# Fitting an antibody Fv to an Enterobacter SMI1/KNR4 family protein

The antibody covers a patch of β-strands and adjoining loops on an SMI1/KNR4 family protein from Enterobacter, a surface that mixes hydrophobic and charged side chains.

Target sequence, possibly one domain of the protein: MDRVELQNELYKLNIPRDSYSIDGVEDEALCLILDGGLWRVFYSEHGKRTEVEFFATESDACQSFLARITKWF

Starting Fv: VH: QVQLVQSGAEVKKPGASVKVSCKASGYDFEEYIINWVRQAPGQGLEWMGWIVASNGLTDYAQKVQGRVTMTADTSTSTAYMDLRSLRSDDTAVYYCARLPASILDPDDDVWGQGTTVTVSS VL: DIVMTQTPLSLSVTPGQPASISCKSSQSLLNSNGFTYLYWYLQKPGQPPQLLIYEASLQYSGVPDRFSGSGSGTDFTLKISRVEAEDVGIYYCMQSLNPPRTFGQGTKVEIK

Predicted starting complex, target first:
């Protein structure tokens, strides 16, 4: 799964657009970024990263992102 | 306060191993990466690798691949760098560091005080 | 590996005069996230490196305003508007776009 496929799945599931950010950081959102050679999935709140996960591959990061955000909705 | 404190200086013979410790305090150790950087006398900075503290994921510079092992102990908030089969050109100051790699955490540049490793006959 | 090339390698400056250091990367340091993964460090004698500039042009916390960074893509410059005695040391550019993280060879700044 890559980020394009992940975005398509989020659209199909009607996940609120303000609850996540792909390739960016938005406050009060689950974020997925490639940063310094590592894939990171984390929740951003008040400028802080929480529940940070690190992955070597895009696919593992996207799968974790999808699993985490679907638990909210 | 965010701090990285390293183990003391080491003197080794060629062919031996060295294990440098780096104890973190003042932040959530599992949320970050620890980088290892060395500096030979009179020389520039050379990145050796990193470890993800939470899951043990590592990446090593090609020059030390096969001779280095980086580990992290989350129960003690301590990272370790074990360099084996030492040579005289491994003589250097070894730093652990939280290097900036994120737009969210530009203020998180933190370096240990350095550990001098001398490899001589 | 991304090669970082600094010029000059040595700089002797009269106190109060400006200084300028160039860093060139073998490839663009701009990521799709909009971040430019270029950093400037100062290593004072006997100390670990300290961060001066991040994202090519942003001052790190507590860094004096006389330090400024500029540039984009592959060409970057650190400027010191008025060199002071405490600015003596070796300046490094670093990239963290992709591992291995690589440094320039360093620019030694001295007072003449």
């Amino acid at each position: 799964m890559d980020r394009v496929e992940l975005q398509n799945e989020l659209y199909k599931l009607n996940i609120p657009r303000d609850s996540y950010s792909i390739d960016g950081v938005e406050d009060e959102a689950l974020c997925l970024i490639l940063d310094g050679g590592l894939w990171r999935v984390f929740y951003s709140e008040h400028g802080k990263r929480t529940e940070v996960e690190f992955f070597a591959t895009e696919s593992d990061a996207c799968q974790s992102f999808l699993a985490r955000i679907t638990k909210w909705f | 306060q965010v701090q990285l404190v390293q183990s003391g200086a080491e003197v080794k013979k060629p062919g031996a191993s060295v294990k440098v410790s780096c104890k973190a305090s003042g932040y959530d150790f599992e949320e970050y990466i620890i980088n290892w950087v060395r500096q030979a006398p009179g020389q520039g900075l050379e990145w050796m690798g990193w470890i993800v503290a939470s899951n043990g994921l590592t990446d090593y510079a090609q020059k030390v691949q096969g001779r280095v092992t980086m580990t992290a102990d989350t129960s003690t908030s301590t990272a370790y760098m074990d360099l084996r089969s030492l040579r005289s050109d491994d003589t250097a100051v070894y730093y652990c560091a939280r290097l900036p790699a994120s737009i969210l955490d530009p203020d998180d540049d933190v370096w240990g005080q350095g550990t001098t490793v001398t490899v001589s006959s | 590996d991304i090669v970082m090339t600094q010029t000059p390698l040595s700089l002797s400056v009269t106190p109060g005069q400006p200084a300028s250091i160039s860093c060139k990367s073998s490839q663009s340091l701009l990521n799709s996230n909009g971040f430019t993964y270029l950093y400037w460090y100062l290593q004072k004698p006997g100390q670990p490196p300290q961060l001066l500039i991040y994202e090519a042009s942003l001052q790190y916390s507590g860094v004096p305003d006389r330090f400024s960074g500029s540039g984009s893509g592959t060409d970057f410059t650190l400027k010191i508007s008025r060199v002071e005695a405490e600015d003596v040391g070796i300046y490094y550019c670093m990239q963290s776009l992709n591992p291995p993280r690589t440094f320039g060879q360093g620019t030694k700044v001295e007072i003449k």

The target's strands present I33, L38, F42 and F54 alongside D35, R40 and R49, while its loops contribute V25, G36, G37 and V52. Numbering runs sequentially along each chain and follows no antibody scheme. Every structure and every verdict on binding here comes from computation, not measurement. Each round modifies the parent sequence, the best design so far.

## Round 1: heavy-chain D105→S, light-chain L97→M

D105→S with L97→M is predicted to be harmless. In CDR-H3, the aspartate has no steady partner, and serine only grazes target R49. In CDR-L3, methionine gives up a backbone hydrogen bond to target G37, which suggests that this bond is dispensable. The parent sequence stays.

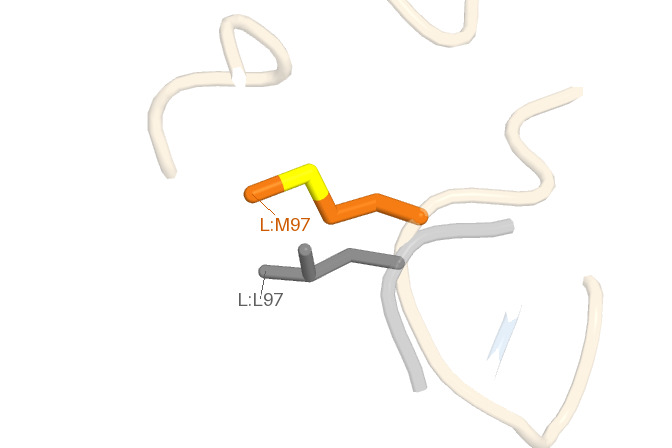
Light-chain L97→M, with the old side chain gray and the new one orange; target residues, blue in other close-ups, are too distant to appear. Only one of the repeated predictions is pictured each time, with dashes for its possible hydrogen bonds; the description keeps to bonds found in a majority of the models.

## Round 2: heavy-chain S54→R and S102→P

Computed binding holds level with S54→R and S102→P, and neither is kept. Arginine extends from CDR-H2 to target E51 and the backbone of target V52. Proline, which has no amide hydrogen, loses serine's backbone hydrogen bond to target D35, but neighbouring heavy-chain I103 forms one instead, perhaps compensating.

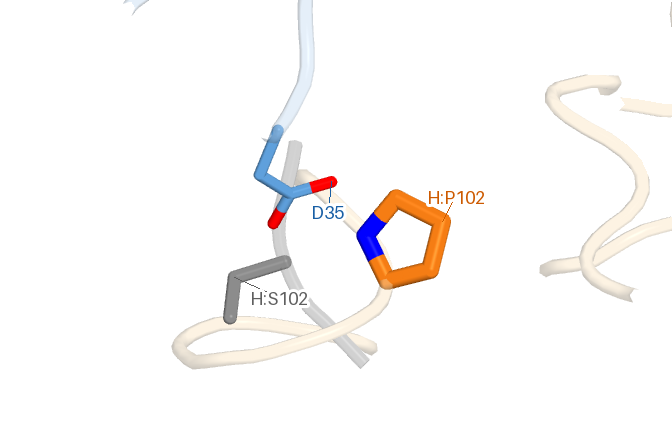
Heavy-chain S102→P beside target D35, with the old binder laid onto the new pose.

## Round 3: heavy-chain V52→Y and S54→R

V52→Y with S54→R scores below the parent sequence. Tyrosine keeps valine's contact with target F54 and bonds to the backbone of target V52, which the arginine only brushes. However, heavy-chain N55 and S102 lose their hydrogen bonds to target F54 and D35, so the larger ring may displace the binding loops.

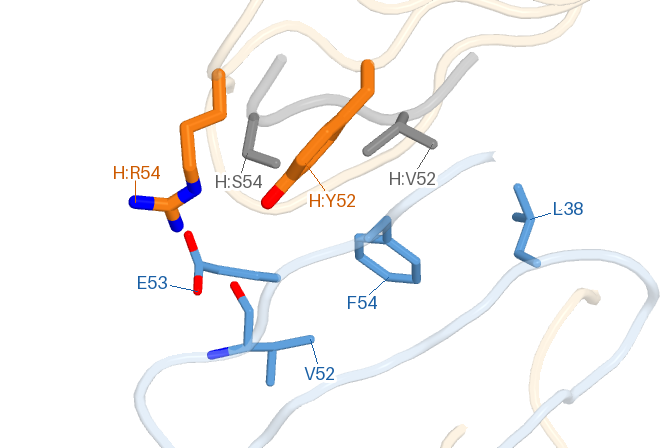
Heavy-chain V52→Y and S54→R with target L38, V52, E53 and F54.

## Round 4: heavy-chain E31→T and W50→N

With E31→T and W50→N, computed binding goes down sharply. The CDR-H1 glutamate rests against target V52 and the CDR-H2 tryptophan against target L38, whereas their smaller replacements make only glancing contacts. Lost packing is the likely cause, though the two effects cannot be separated.

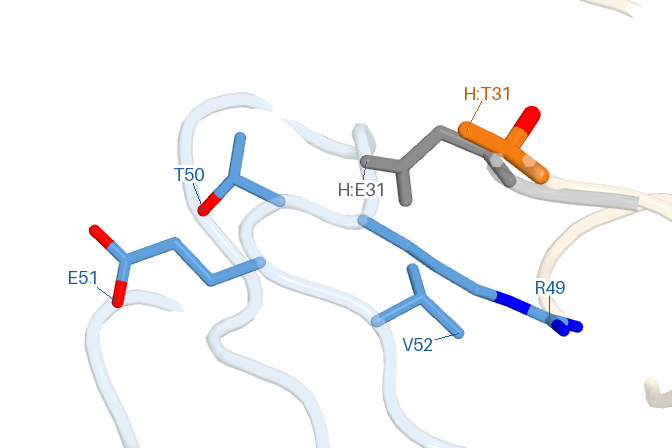
Heavy-chain E31→T with target R49, T50, E51 and V52.

## Round 5: heavy-chain V52→Y, light-chain N31→M

V52→Y with N31→M is expected to hurt. In CDR-L1, methionine trades a hydrogen bond to the backbone of target L34 for packing. Tyrosine again reaches target V52, and again heavy-chain E31 loses its packing there and S102 its bond to target D35. The repetition suggests that valine fits better.

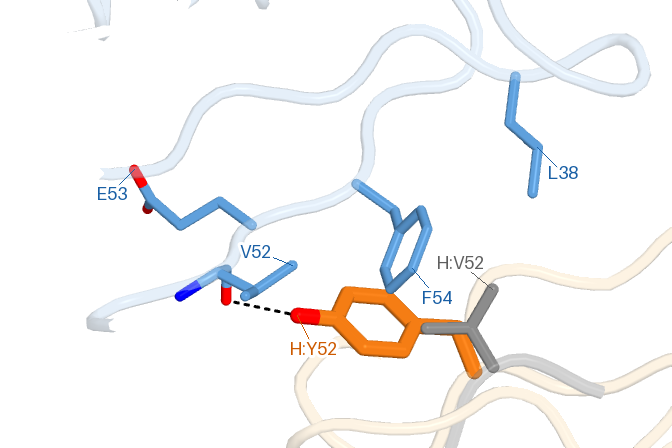
Heavy-chain V52→Y with target L38, V52, E53 and F54.

## Round 6: heavy-chain W50→V, light-chain L97→H

The variant carrying W50→V and L97→H scores far below the parent sequence. The original residues contact target L38 and G37, respectively. The variant cannot be placed reliably on the target, so no new contacts are available to explain the drop.

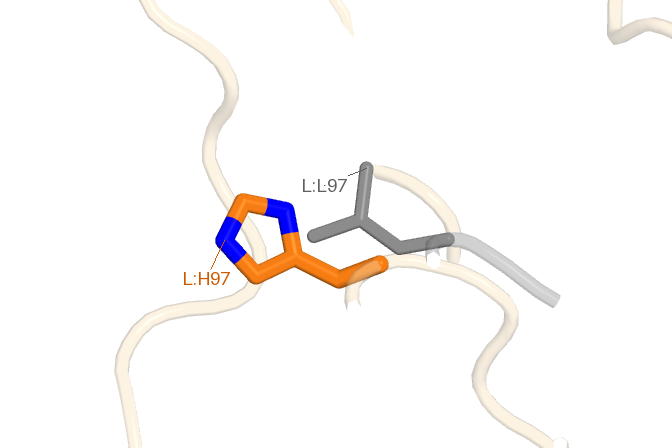
Light-chain L97→H laid onto the earlier pose, with no target residue near enough to draw.

## Round 7: heavy-chain W50→D and A101→H, light-chain Y37→N

Together, W50→D, A101→H and Y37→N are predicted to be harmful. Histidine gains a hydrogen bond to target R40, which alanine hardly reaches. But aspartate abandons target L38, and asparagine loses tyrosine's hydrogen bond and packing with target D35. These losses appear to outweigh the gain.

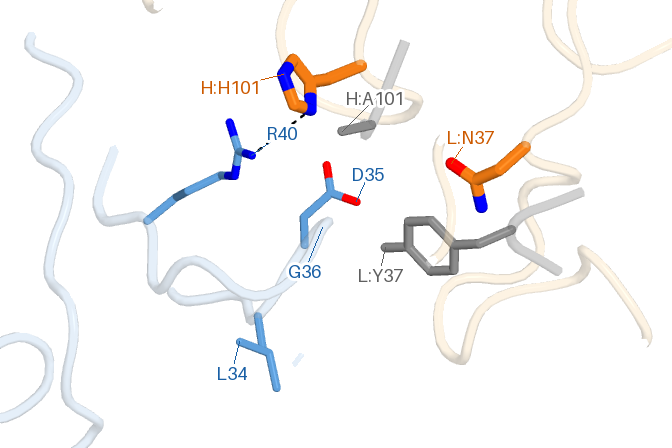
Heavy-chain A101→H and light-chain Y37→N with target L34, D35, G36 and R40.

## Round 8: heavy-chain I33→V, W50→G and V52→D

Computed binding falls steeply with I33→V, W50→G and V52→D. The three original side chains form a hydrophobic cover over target L38 and F54. Shrinking two and charging the third plausibly dismantles it, although there is no trustworthy pose to confirm this.

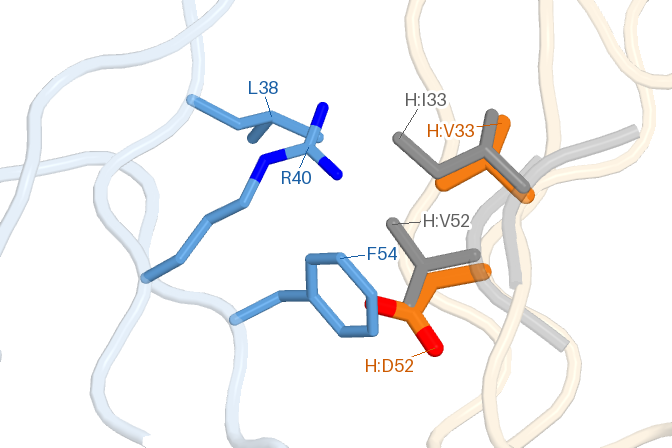
Heavy-chain I33→V and V52→D laid onto the earlier pose, near target L38, R40 and F54.

## Round 9: heavy-chain W50→Q and L57→W, light-chain N33→L

The combination of W50→Q, L57→W and N33→L scores below the parent sequence, still the starting design. Glutamine scarcely reaches target L38, and the new tryptophan leans on that residue in place of leucine's partner, target A56. The light-chain leucine adds packing against target D23 and I33. Apparently this cannot offset losing heavy-chain W50 and the bond from heavy-chain S102 to target D35.

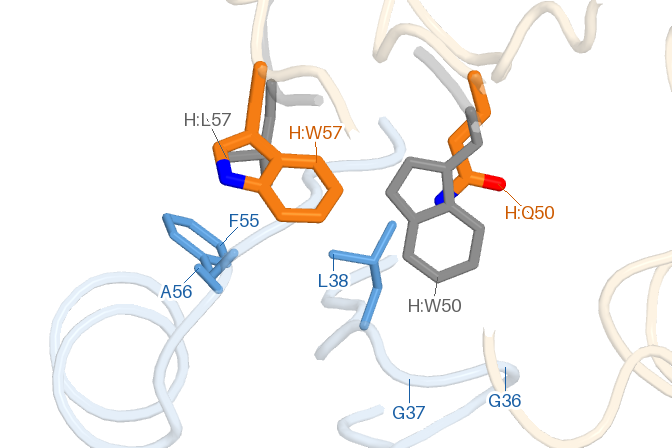
Heavy-chain L57→W and W50→Q with target G36, G37, L38, F55 and A56.

## Round 10: heavy-chain A101→E and I103→Y

A101→E with I103→Y scores above the parent sequence, and both substitutions are carried forward. The old CDR-H3 residues only skim the target. Glutamate now forms salt bridges with target R40 and R49, while tyrosine lies against target V25 and I33.

A carboxylate suits the paired arginines, seemingly enough to tolerate the like charge of nearby target D35, and a broad ring suits the aliphatic patch. Light-chain R101 also ceases to sit close to target R40, which may relieve repulsion. Either substitution, or both, could supply the gain.

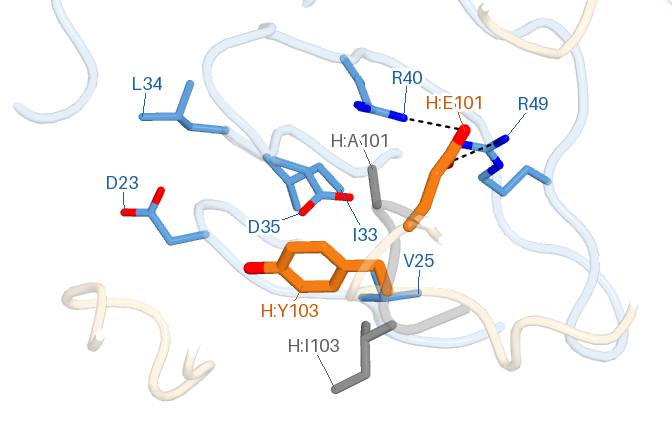
Heavy-chain A101→E and I103→Y with target V25, I33, D35, R40 and R49.

## Round 11: heavy-chain Y32→V, L57→Y and S102→M

Y32→V, L57→Y and S102→M are jointly expected to hurt. Valine loses faint contacts with target R49 and F54, and the new tyrosine keeps target A56 but not F55. Methionine preserves the backbone bond to target D35 but lacks the hydroxyl for serine's second bond. Several small losses may add up.

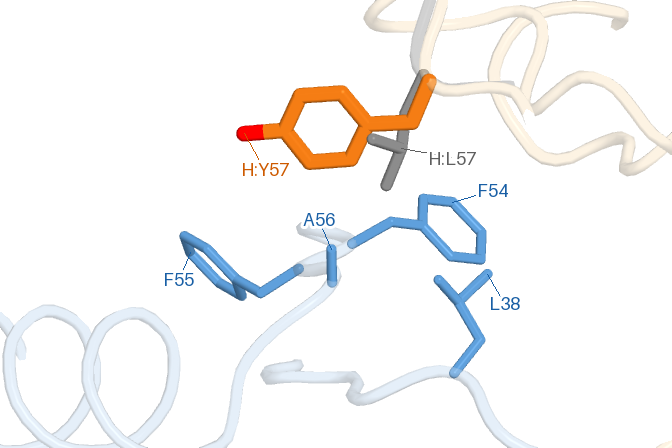
Heavy-chain L57→Y with target L38, F54, F55 and A56.

## Round 12: heavy-chain S54→I and L57→V, light-chain L97→H

The set S54→I, L57→V and L97→H is predicted to be very harmful. Of the original residues, only heavy-chain L57 packs appreciably, against target F55 and A56. No dependable pose emerges, leaving the cause open. Light-chain L97→H also features in the large drop of round 6, but is never tested alone.

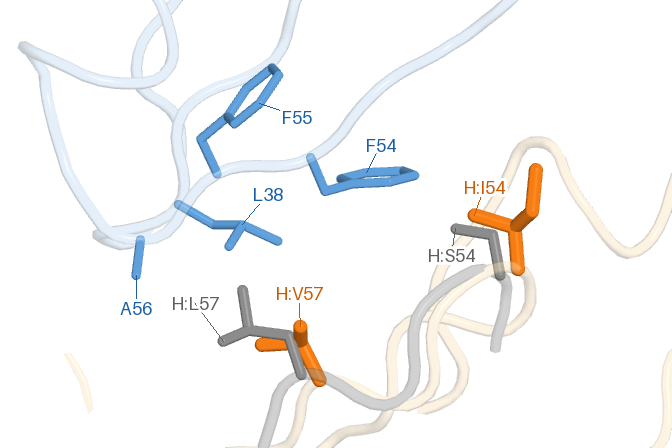
Heavy-chain L57→V and S54→I with target L38, F54, F55 and A56.

## Round 13: heavy-chain N55→Y, E101→R and Y103→N

With N55→Y, E101→R and Y103→N, computed binding goes far down. The replaced side chains supply a hydrogen bond to the backbone of target F54, salt bridges to target R40 and R49, and packing over target V25 and I33. An arginine facing two others should be repelled, but the pose is too uncertain to show it.

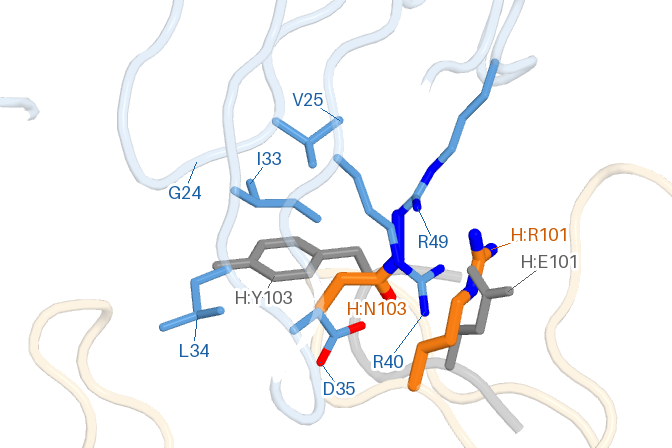
Heavy-chain E101→R and Y103→N with target V25, I33, D35, R40 and R49.

## Round 14: heavy-chain L104→F, light-chain S32→D and R101→Y

With L104→F, S32→D and R101→Y, computed binding goes up, and all three enter the parent sequence. Where leucine packs only against target R49, phenylalanine also reaches target V25, F42 and G47, probably filling this largely nonpolar site better.

In the light chain, tyrosine replaces an arginine with no steady partner, settling on target G36 and hydrogen bonding to its backbone. Glycine's lack of a side chain permits such an approach. Light-chain position 32 makes no lasting contact before or after, and heavy-chain S102 loses its side-chain bond to target D35. The two rings are the likeliest contributors, though neither is isolated.

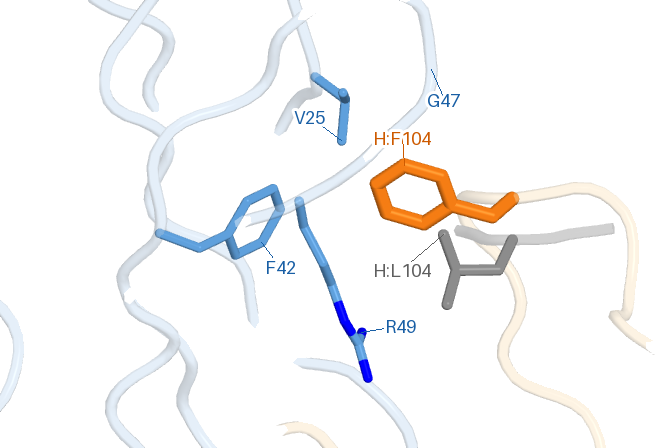
Heavy-chain L104→F with target V25, F42, G47 and R49.

## Round 15: heavy-chain E101→K and F104→Y

E101→K with F104→Y scores below the new parent sequence. Lysine forfeits both salt bridges, as expected of a positive charge facing target R40 and R49. Tyrosine leaves target F42, G47 and R49 for G24, I33 and D35, keeping only V25. Its hydroxyl may fit poorly, or the loop may shift once its charged anchor is gone.

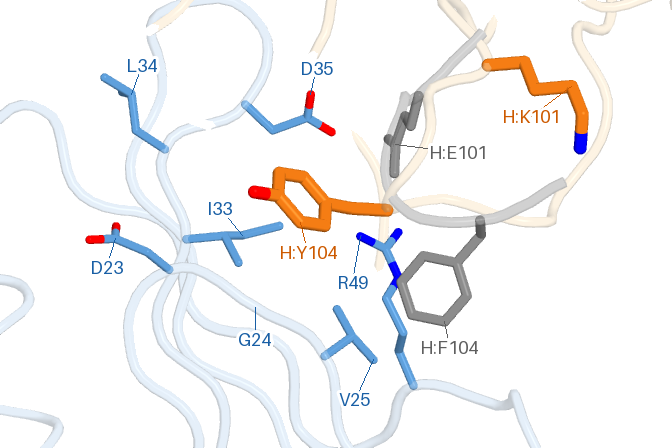
Heavy-chain E101→K and F104→Y with target G24, V25, I33, D35 and R49.

## Round 16: heavy-chain E31→D and Y103→I

Pairing E31→D with Y103→I is predicted to be harmful. Aspartate still touches target V52, but the backbone bond to target R49 disappears. Isoleucine reaches only target V25, whereas tyrosine also spans target D23, G24 and I33. Since heavy-chain E101 remains, this hints that the ring has value of its own.

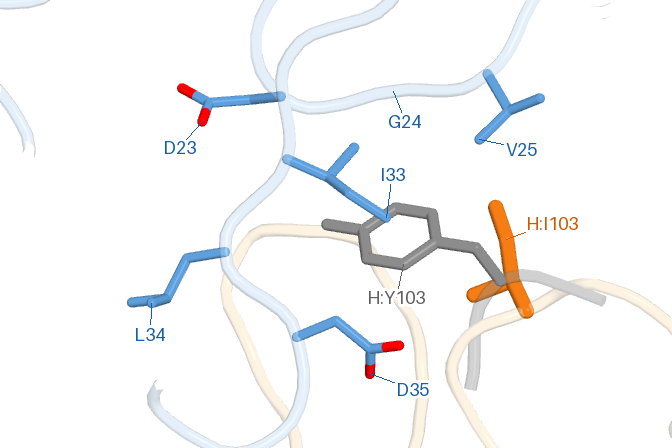
Heavy-chain Y103→I with target D23, G24, V25 and I33.

## Round 17: heavy-chain I33→M, S102→Y and Y103→L

Computed binding goes down with I33→M, S102→Y and Y103→L. Methionine loses isoleucine's packing against target F54, and leucine retains only target V25. The new tyrosine keeps the backbone bond to target D35 and covers target V25 and I33, yet a ring moved one position apparently cannot repay both losses.

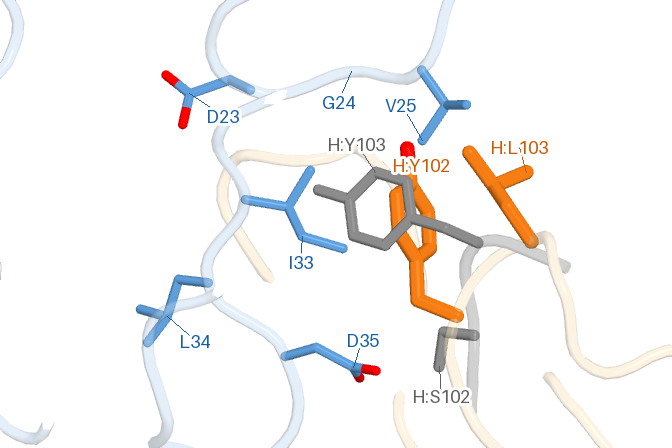
Heavy-chain S102→Y and Y103→L with target D23, G24, V25, I33 and D35.

## Round 18: heavy-chain W50→I, light-chain P99→Q

W50→I with P99→Q scores level with the parent sequence and is not adopted. Isoleucine maintains the packing against target L38, and glutamine hydrogen bonds to the backbone of target G36 and G37, which proline merely brushes. Isoleucine may be an adequate substitute for tryptophan, or the new bonds may mask a cost.

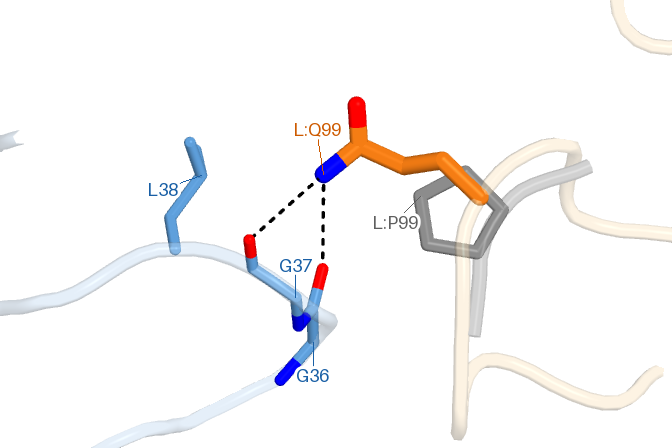
Light-chain P99→Q with target G36, G37 and L38.

## The final design and what the target wants

The best design carries heavy-chain A101→E, I103→Y and L104→F with light-chain S32→D and R101→Y. It scores far above the start, and its interface is predicted with confidence.

Final sequence: VH: QVQLVQSGAEVKKPGASVKVSCKASGYDFEEYIINWVRQAPGQGLEWMGWIVASNGLTDYAQKVQGRVTMTADTSTSTAYMDLRSLRSDDTAVYYCARLPESYFDPDDDVWGQGTTVTVSS VL: DIVMTQTPLSLSVTPGQPASISCKSSQSLLNDNGFTYLYWYLQKPGQPPQLLIYEASLQYSGVPDRFSGSGSGTDFTLKISRVEAEDVGIYYCMQSLNPPYTFGQGTKVEIK

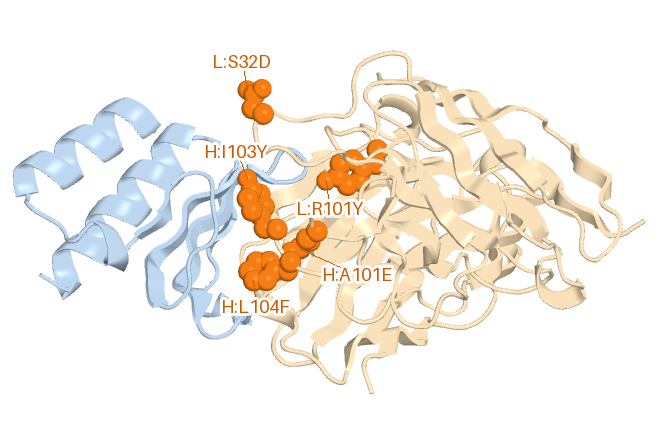
The final complex, with the target pale blue, the binder pale orange and the substituted side chains as orange spheres.

Because substitutions come in groups, preferences at single positions are inferences. In heavy-chain CDR-H3, the predictions favor an acid at 101 between target R40 and R49, tyrosine at 103 over target V25 and I33, and phenylalanine at 104 against target F42. They also favor hydrogen bonds to target D35, from the heavy-chain S102 backbone and light-chain Y37, and a light-chain tyrosine at 101 against target G36.

Over target L38, F54 and F55, the predictions favor hydrophobic side chains at heavy-chain 33, 50, 52 and 57, with heavy-chain E31 and N55 supplying flanking hydrogen bonds. Heavy-chain 50 accepts tryptophan or, alongside light-chain Q99, isoleucine, while variants with valine, glycine or a polar residue there all score lower. The predictions likewise argue against a positive charge at heavy-chain 101, a smaller side chain at heavy-chain 103, tyrosine or aspartate at heavy-chain 52, and histidine at light-chain 97.